# Designing a minibinder against a GNAT acetyltransferase

A phenylalanine sits on an edge strand of the target, where a partner can lay down a strand of its own and extend the sheet. That target is a GNAT family acetyltransferase from Marinilabiliaceae, and the partner is a 66-residue minibinder. All structures and binding changes here are computed predictions, not measurements.

Target sequence: MQDTEIEFIHCDFDDKEHQMAFFELLNEYMLHPMGCGEPFPEDKKDKLLEELGNHPSAFVLFVKQKEEFAGMATCFINYSTFKAAYFINIHDFVITKKHQNRGLGKALLNEITAIAKEEGCCKVNLEVRDDNNKAMALYSKTGFGECEPPMKFWELKL

Starting binder: ERFRRRYRFDEDLLERRLERLEDGGANHFLFRIFLWMYRRSDGGSDYDYYRRRYRRILRRQRRRRR

This is the structural model for those sequences.
Amino acid sequence: MQDTEIEFIHCDFDDKEHQMAFFELLNEYMLHPMGCGEPFPEDKKDKLLEELGNHPSAFVLFVKQKEEFAGMATCFINYSTFKAAYFINIHDFVITKKHQNRGLGKALLNEITAIAKEEGCCKVNLEVRDDNNKAMALYSKTGFGECEPPMKFWELKL
Amino acid sequence: ERFRRRYRFDEDLLERRLERLEDGGANHFLFRIFLWMYRRSDGGSDYDYYRRRYRRILRRQRRRRR
Repeated sequence: MQDTEIEFIHCDFDDKEHQMAFFELLNEYMLHPMGCGEPFPEDKKDKLLEELGNHPSAFVLFVKQKEEFAGMATCFINYSTFKAAYFINIHDFVITKKHQNRGLGKALLNEITAIAKEEGCCKVNLEVRDDNNKAMALYSKTGFGECEPPMKFWELKL
Repeated sequence: ERFRRRYRFDEDLLERRLERLEDGGANHFLFRIFLWMYRRSDGGSDYDYYRRRYRRILRRQRRRRR
């Protein structure tokens, strides 16, 4: 058996296969205990496809293995005023249960980091739950850490 | 475990993103990320063509700001 091959591909939200893969991967995360325990609502799928697919600063990167969609990262390009430079925020990050523990998560994070470095970003950031030890271990191994000084992430629900 | 990496990028997607950039409603930085992946893809044979089109758009938009 030859070495494991992986393929990176940008999600095309006009491609039906990519639309299906996106929602399958999103639901993998949302149904997980670290998500919300429910799938993405059917009546909002068209809205998400339209708005995310046309978002001026968003991209979704898939990783495939053996012709299967193994994971994805939903990324937003943002700007740091302090650094006068762009950065990439990883909003969704999921590897399917079938493909976990094979190094694919690190490979996908490294690919996003490579993109960010090549294009002159000052950082890549993400948010991770304090009780998600598996994700924090992966992110730490990849080079992520807490911002300094630490900051709280506050919301006002509307 | 080490992975042999392949890249796939649909030329139709690149064309659509370039058109959005030309209309003024898209992020130039995002387009460069797409162009970077396209160059590395197996189907990226027209990279120089898309790079030149992008540069022309950039020149036109810089003139409009003056």

The phenylalanine is the target's Phe8. The binder's strand, Arg4 through Arg8, runs alongside it, pairing backbone to backbone with the target's Thr4, Ile6 and Phe8. The binder's first helix reaches the target's Asp12, Asp14 and Asn54. Its second helix lies across the target's hydrophobic Phe59, Ile77 and Ile115, beside the acidic Glu118 and Glu119.

Each candidate makes one or more substitutions in the working design, the best binder so far, and is compared with it.

## The second helix and the binder's N-terminal end

Q: True or false: would R2A with I33F boost the binder's predicted affinity?

A: False; predicted affinity goes down. The binder's Arg2, in the opening loop, only grazes the target's Thr4, whereas Ile33, on the second helix, rests against the target's Phe59, Ile77 and Ile115. The candidate has no reliable modelled placement, so its contacts are unknown. A bulky ring might crowd that surface, but the pair cannot separate the two effects. The starting binder remains the working design.

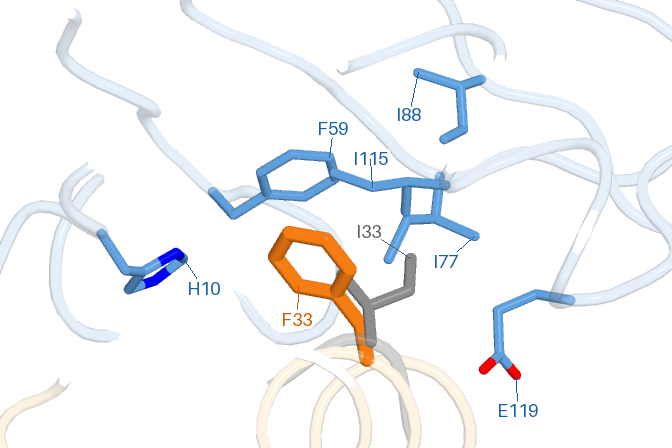
I33F near the target's Phe59, Ile77 and Ile115, with the old side chain gray, the new one orange and target residues blue. Only one of the repeated predictions is pictured each time, with dashes for its possible hydrogen bonds; the text counts only contacts that most of the models share.

Q: Is the candidate with R4N and L30Y predicted to be a poorer binder than the working design?

A: Yes, a poorer one in the model. The binder's Arg4 pairs with the edge strand and forms a salt bridge with the target's Glu5, while Leu30, early in the second helix, nestles against the target's Ala58, Phe59 and Ile77. Asparagine gives up the charge, and tyrosine needs more room than leucine. Either could matter, but no dependable pose emerges to show which. Both are dropped.

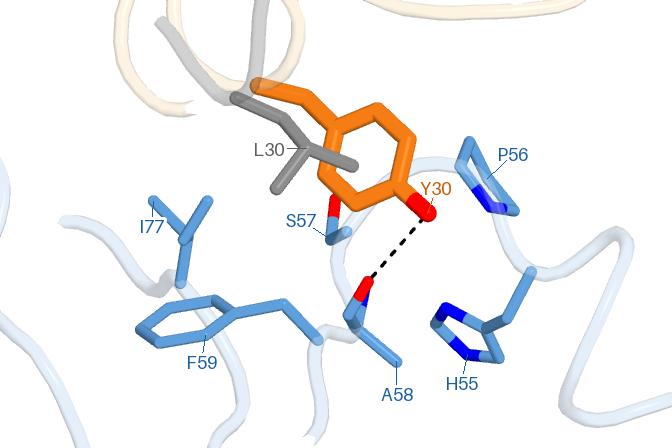
L30Y beside the target's Ala58, Phe59 and Ile77.

Q: Does predicted binding rise after W36R?

A: Yes, it rises in the model. The binder's Trp36, on the second helix, lies against the target's Ile115 and Glu118. Arginine keeps the contact with Glu118 and forms salt bridges with both Glu118 and Glu119. Nearby, the binder's Arg40 also pairs with the target's Glu118, and Ile33 gains contact with the target's Glu119. A long, positive side chain seems to suit this acidic patch better than an aromatic ring. W36R enters the working design.

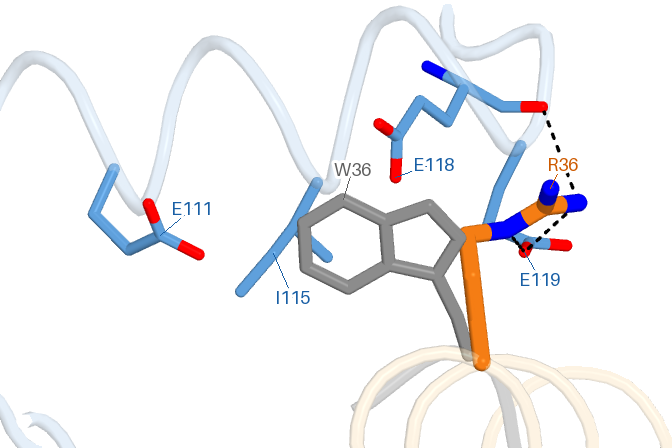
W36R with the target's Ile115, Glu118 and Glu119.

Q: True or false: would F3H with M37A raise the modelled affinity?

A: False; modelled affinity stays about level. The binder's Phe3, just before the strand, sits among the target's Thr4, Ile6, Gly103, Leu104 and Ala107. Histidine retains part of that packing and hydrogen-bonds to the backbone of the target's Thr4 and Arg102. On the second helix, Met37 touches the target's His10 and Leu61, while alanine hardly reaches His10. New polar bonds may offset the lost packing, or neither change may matter much. The working design stands.

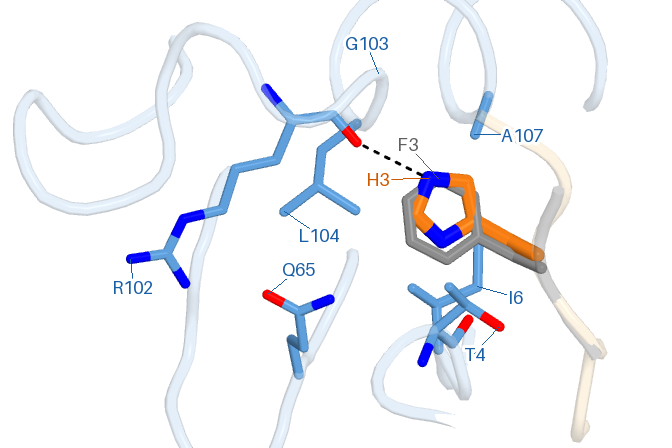
F3H among the target's Thr4, Ile6, Arg102 and Leu104.

Q: Does the model make the candidate with R32I and F34R a poorer binder than the working design?

A: Yes, it is predicted to be far poorer. Both positions are on the second helix, where Arg32 forms a salt bridge with the target's Glu119 and Phe34 leans on the target's His10 and Phe59. The substitutions remove a charge beside an acid and add one beside aromatic rings. Both look like mismatches, though the model cannot place this candidate with confidence. Neither is kept.

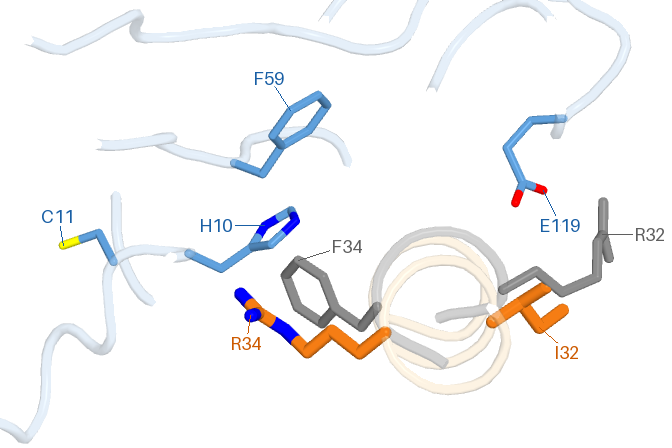
F34R and R32I near the target's His10, Phe59 and Glu119.

## Around the loop between the helices

Q: Does computed binding rise after R2E and R20A?

A: No, it stays roughly flat in the model. In the working design, Arg2 hydrogen-bonds to the backbone of the target's Arg102; glutamate merely brushes the target's Thr4. The binder's Arg20, on the first helix, bonds to the backbone of the target's Gly53 and Asn54, and alanine holds no lasting contact. These bonds appear dispensable, perhaps because water can satisfy such surface groups equally well. The working design is unchanged.

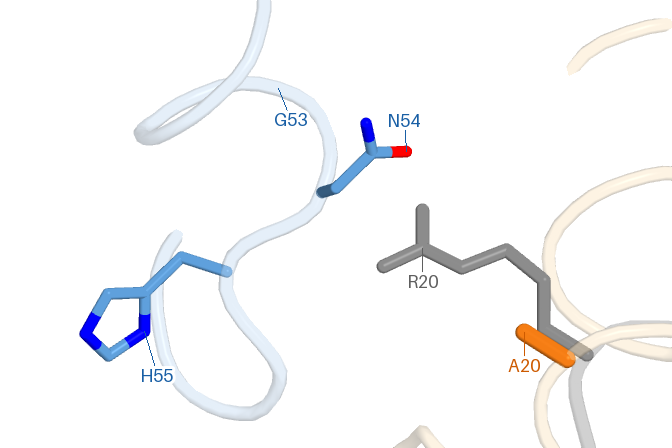
R20A opposite the target's Gly53 and Asn54.

Q: True or false: would L30R boost predicted affinity for the target?

A: False; predicted affinity drops sharply. The binder's Leu30 fits against the target's Ser57, Ala58, Phe59 and Ile77. Arginine hydrogen-bonds to the backbone of the target's His55, Pro56 and Ala58, but loses the packing against Ala58 and Phe59. Farther off, the binder's Arg4 loses its salt bridge with the target's Glu5. The new bonds probably fail to repay the cost of fitting a long, charged group into a largely nonpolar spot. Leu30 stays.

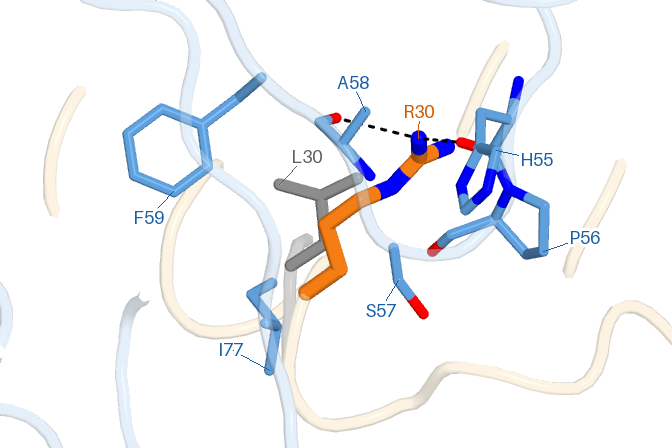
L30R with the target's His55, Pro56, Ala58 and Phe59.

Q: Is the F34P candidate expected to bind more poorly than the working design?

A: Yes, far more poorly by prediction. The binder's Phe34 loses the ring that meets the target's His10 and Phe59. Proline also lacks the backbone NH needed for hydrogen bonding within a helix. With no trustworthy pose, lost packing and a disturbed helix are both plausible causes. Phe34 stays.

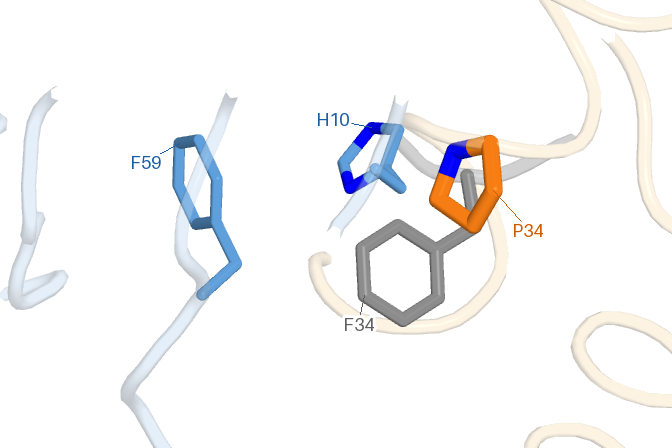
F34P facing the target's His10 and Phe59.

Q: Does modelled binding rise after N27Y and I33V?

A: No, modelled binding falls steeply. The binder's Asn27, in the loop before the second helix, hydrogen-bonds to the target's Ser57; tyrosine trades this for contact with the target's Pro56. The binder's Ile33 presses against the target's Ile77, Ile115 and Glu119, while the shorter valine only skims Ile115 and Glu119. The lost bond, the looser fit or both may be responsible. The pair is set aside.

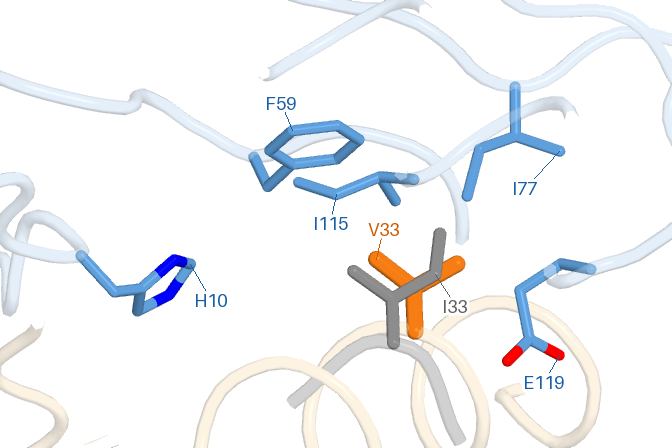
I33V near the target's Ile77, Ile115 and Glu119.

## The paired strand and its partners on the helix

Q: True or false: would R6M with R36F increase the computed affinity?

A: False; computed affinity goes far down. The binder's Arg6 sits mid-strand, pairing with the backbone of the target's Ile6 and Phe8 and forming a salt bridge with its Glu5. The binder's Arg36 pairs with the target's Glu118 and Glu119. Neither methionine nor phenylalanine can make salt bridges, which may explain the result, although the candidate's placement is too uncertain to check. Both arginines remain.

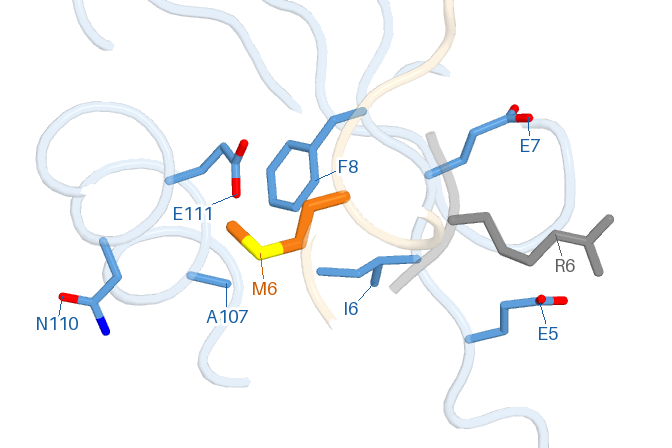
R6M, laid onto the earlier design's pose, beside the target's Glu5, Ile6, Glu7 and Phe8.

Q: Is the candidate with R5T and L30V predicted to be a poorer binder than the working design?

A: No, it is a better binder in the model. On the strand, Arg5 touches the target's Ile6 and Phe8, and threonine keeps only Phe8. At position 30, valine retains the target's Ser57 but gives up Ala58, Phe59 and Ile77. The binder's Ile33 meanwhile shifts from the target's Ile77 to Phe59, and Arg4 loses its salt bridge with the target's Glu5.

These mostly diminished contacts do not explain the gain. Threonine's preference for strands might help, or the smaller valine might let the helix settle, but neither is tested alone. Both join the working design.

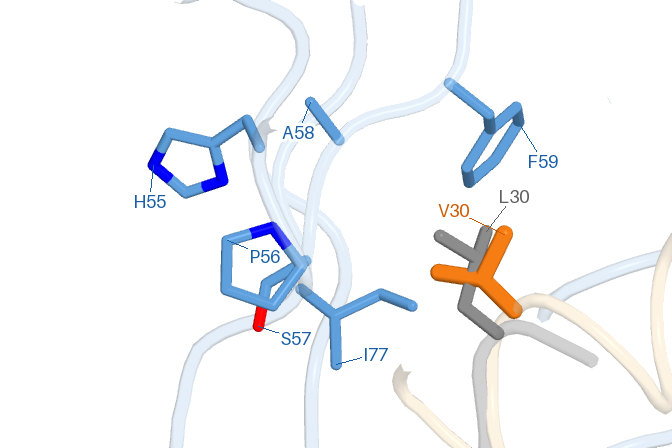
L30V beside the target's Ser57, Ala58, Phe59 and Ile77.

Q: Does predicted binding rise after F3E and R4W?

A: No, the prediction is a large fall. Glutamate puts a charge where the binder's Phe3 meets the target's nonpolar Ile6, Leu104 and Ala107. Tryptophan adds bulk where the binder's Arg4 pairs with the backbone of the target's Thr4 and Ile6. The model finds no convincing pose, so it is only an inference that this end of the strand loses its hold. Neither substitution is carried forward.

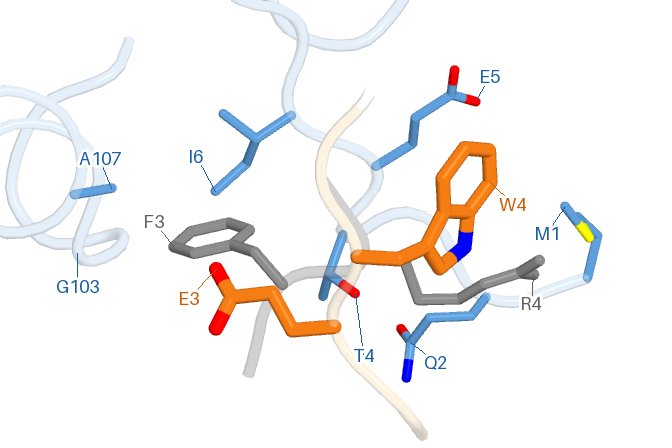
F3E and R4W near the target's Thr4, Glu5, Ile6 and Ala107.

## Along the face of the second helix

Q: True or false: would R2V with F29Y boost the expected affinity?

A: False; expected affinity stays about the same. At position 2, valine grazes the target's Thr4 just as arginine does. The binder's Phe29, at the start of the second helix, contacts the target's Ile77, Tyr86, Glu119 and Cys121, and tyrosine keeps all but Cys121. The binder's Arg4 regains its salt bridge with the target's Glu5, without evident benefit. The added hydroxyl seems tolerated, but the working design stays as it is.

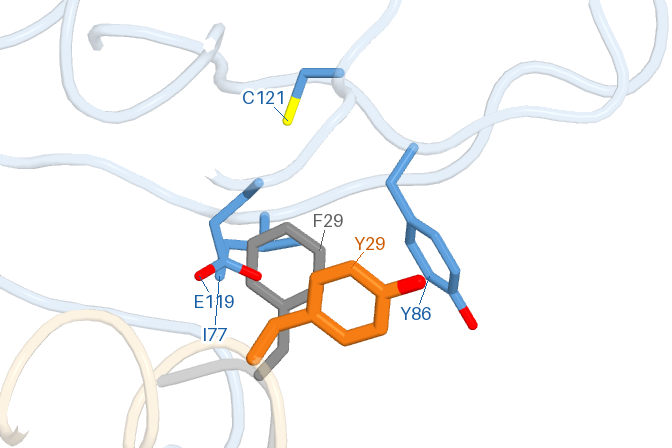
F29Y with the target's Ile77, Tyr86, Glu119 and Cys121.

Q: Is the candidate with I33F alone modelled as a poorer binder than the working design?

A: Yes, the prediction is poorer. The binder's Ile33 contacts the target's Phe59, Ile115 and Glu119. Phenylalanine reaches the target's Ile77 and Ile88 but leaves Phe59. Contacts along the strand also rearrange, with the binder's Tyr7 losing its hydrogen bond to the target's Glu111. The larger ring may nudge the binder out of its preferred seat. Ile33 stays.

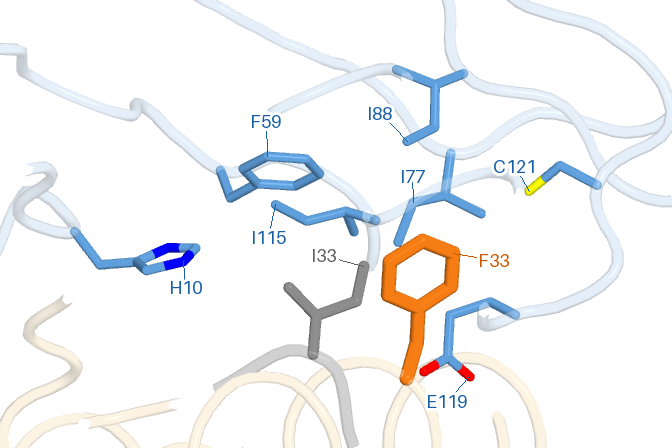
I33F among the target's Phe59, Ile77, Ile88 and Ile115.

Q: Does computed binding rise after R2P and R36Y?

A: No, computed binding falls. Proline at position 2, like arginine, scarcely meets the target's Thr4. At position 36, tyrosine exchanges arginine's salt bridge with the target's Glu119 for packing against its Ile115 and Glu118, much as tryptophan had. The lost charge is the likelier cause, given W36R, though proline's effect is not isolated. Both are discarded.

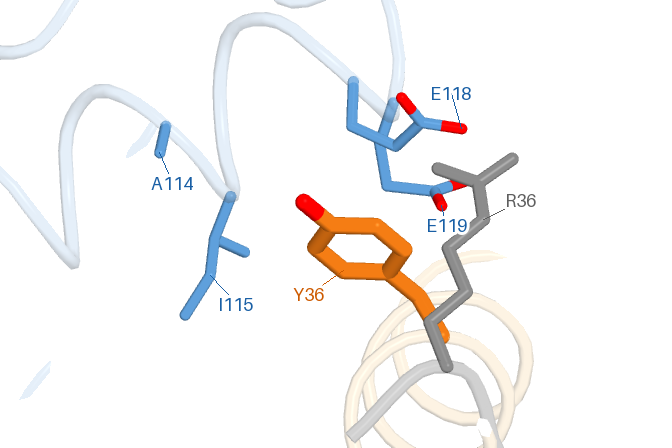
R36Y beside the target's Ile115, Glu118 and Glu119.

Q: True or false: would A26L with F29I boost the binder's predicted affinity?

A: True, predicted affinity goes up. The binder's Ala26, in the loop between the helices, makes no consistent contact, whereas leucine reaches the target's Pro56, taking over that packing from the binder's Asn27. Isoleucine at position 29 keeps the target's Ile77, Tyr86 and Glu119 while releasing Cys121, and the binder's Arg32 gains packing against Glu119. Nonpolar cover for the proline and a trimmer residue at 29 could each contribute. Both enter the working design.

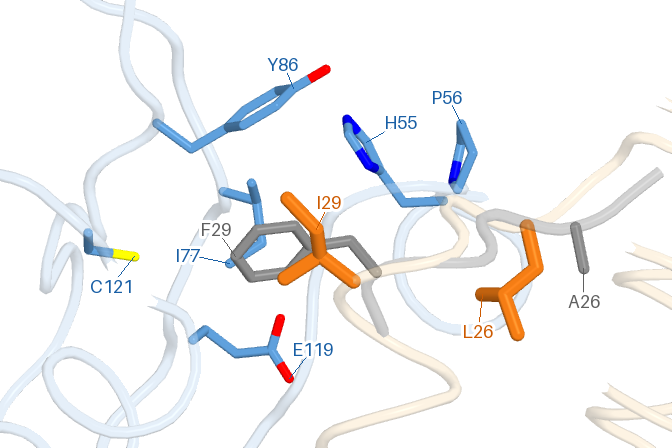
F29I and A26L with the target's Pro56, Ile77, Tyr86 and Glu119.

## What this target asks of a binder

The best design overall carries R5T, A26L, F29I, L30V and W36R. It is predicted to bind far better than the starting binder, and its interface is modelled with confidence.

Final binder: ERFRTRYRFDEDLLERRLERLEDGGLNHIVFRIFLRMYRRSDGGSDYDYYRRRYRRILRRQRRRRR

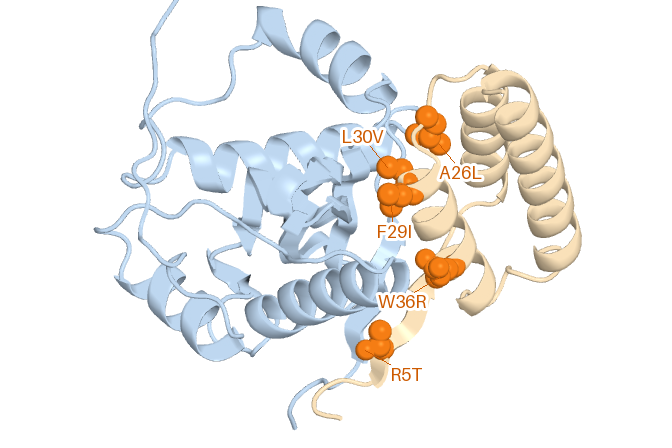
The whole final complex, with the target pale blue, the binder pale orange and the side chains that differ from the start as orange spheres.

The predictions favor a binder strand paired with the target's edge from Thr4 to Phe8. The best design keeps Arg6 and Arg8 opposite the target's Glu5 and Glu7, Thr5 against its Phe8, and Tyr7 bonded to its Glu111. A ring at binder position 3 covers the target's Ile6 and Leu104.

On the second helix, the predictions favor nonpolar side chains of suitable size: isoleucine at 33 and phenylalanine at 34 around the target's Phe59. Valine at 30, isoleucine at 29 and leucine at 26, over the target's Pro56, also appear in the best design, though each arrives as part of a pair. Toward the target's Glu118 and Glu119, positive charge is favored, most clearly arginine at 36, with Arg32 and Arg40 alongside. Binder positions 2, 20 and 37 appear more forgiving.

The single substitutions argue against arginine at 30, phenylalanine at 33, proline at 34 and a return to tryptophan at 36. Paired candidates suggest, less firmly, avoiding a charge at 3 or 34, other aromatics at 36, a shorter side chain at 33, and replacement of Arg4, Arg6, Asn27 or Arg32. Throughout, the predictions favor matching size and charge to the local surface over simply adding contacts.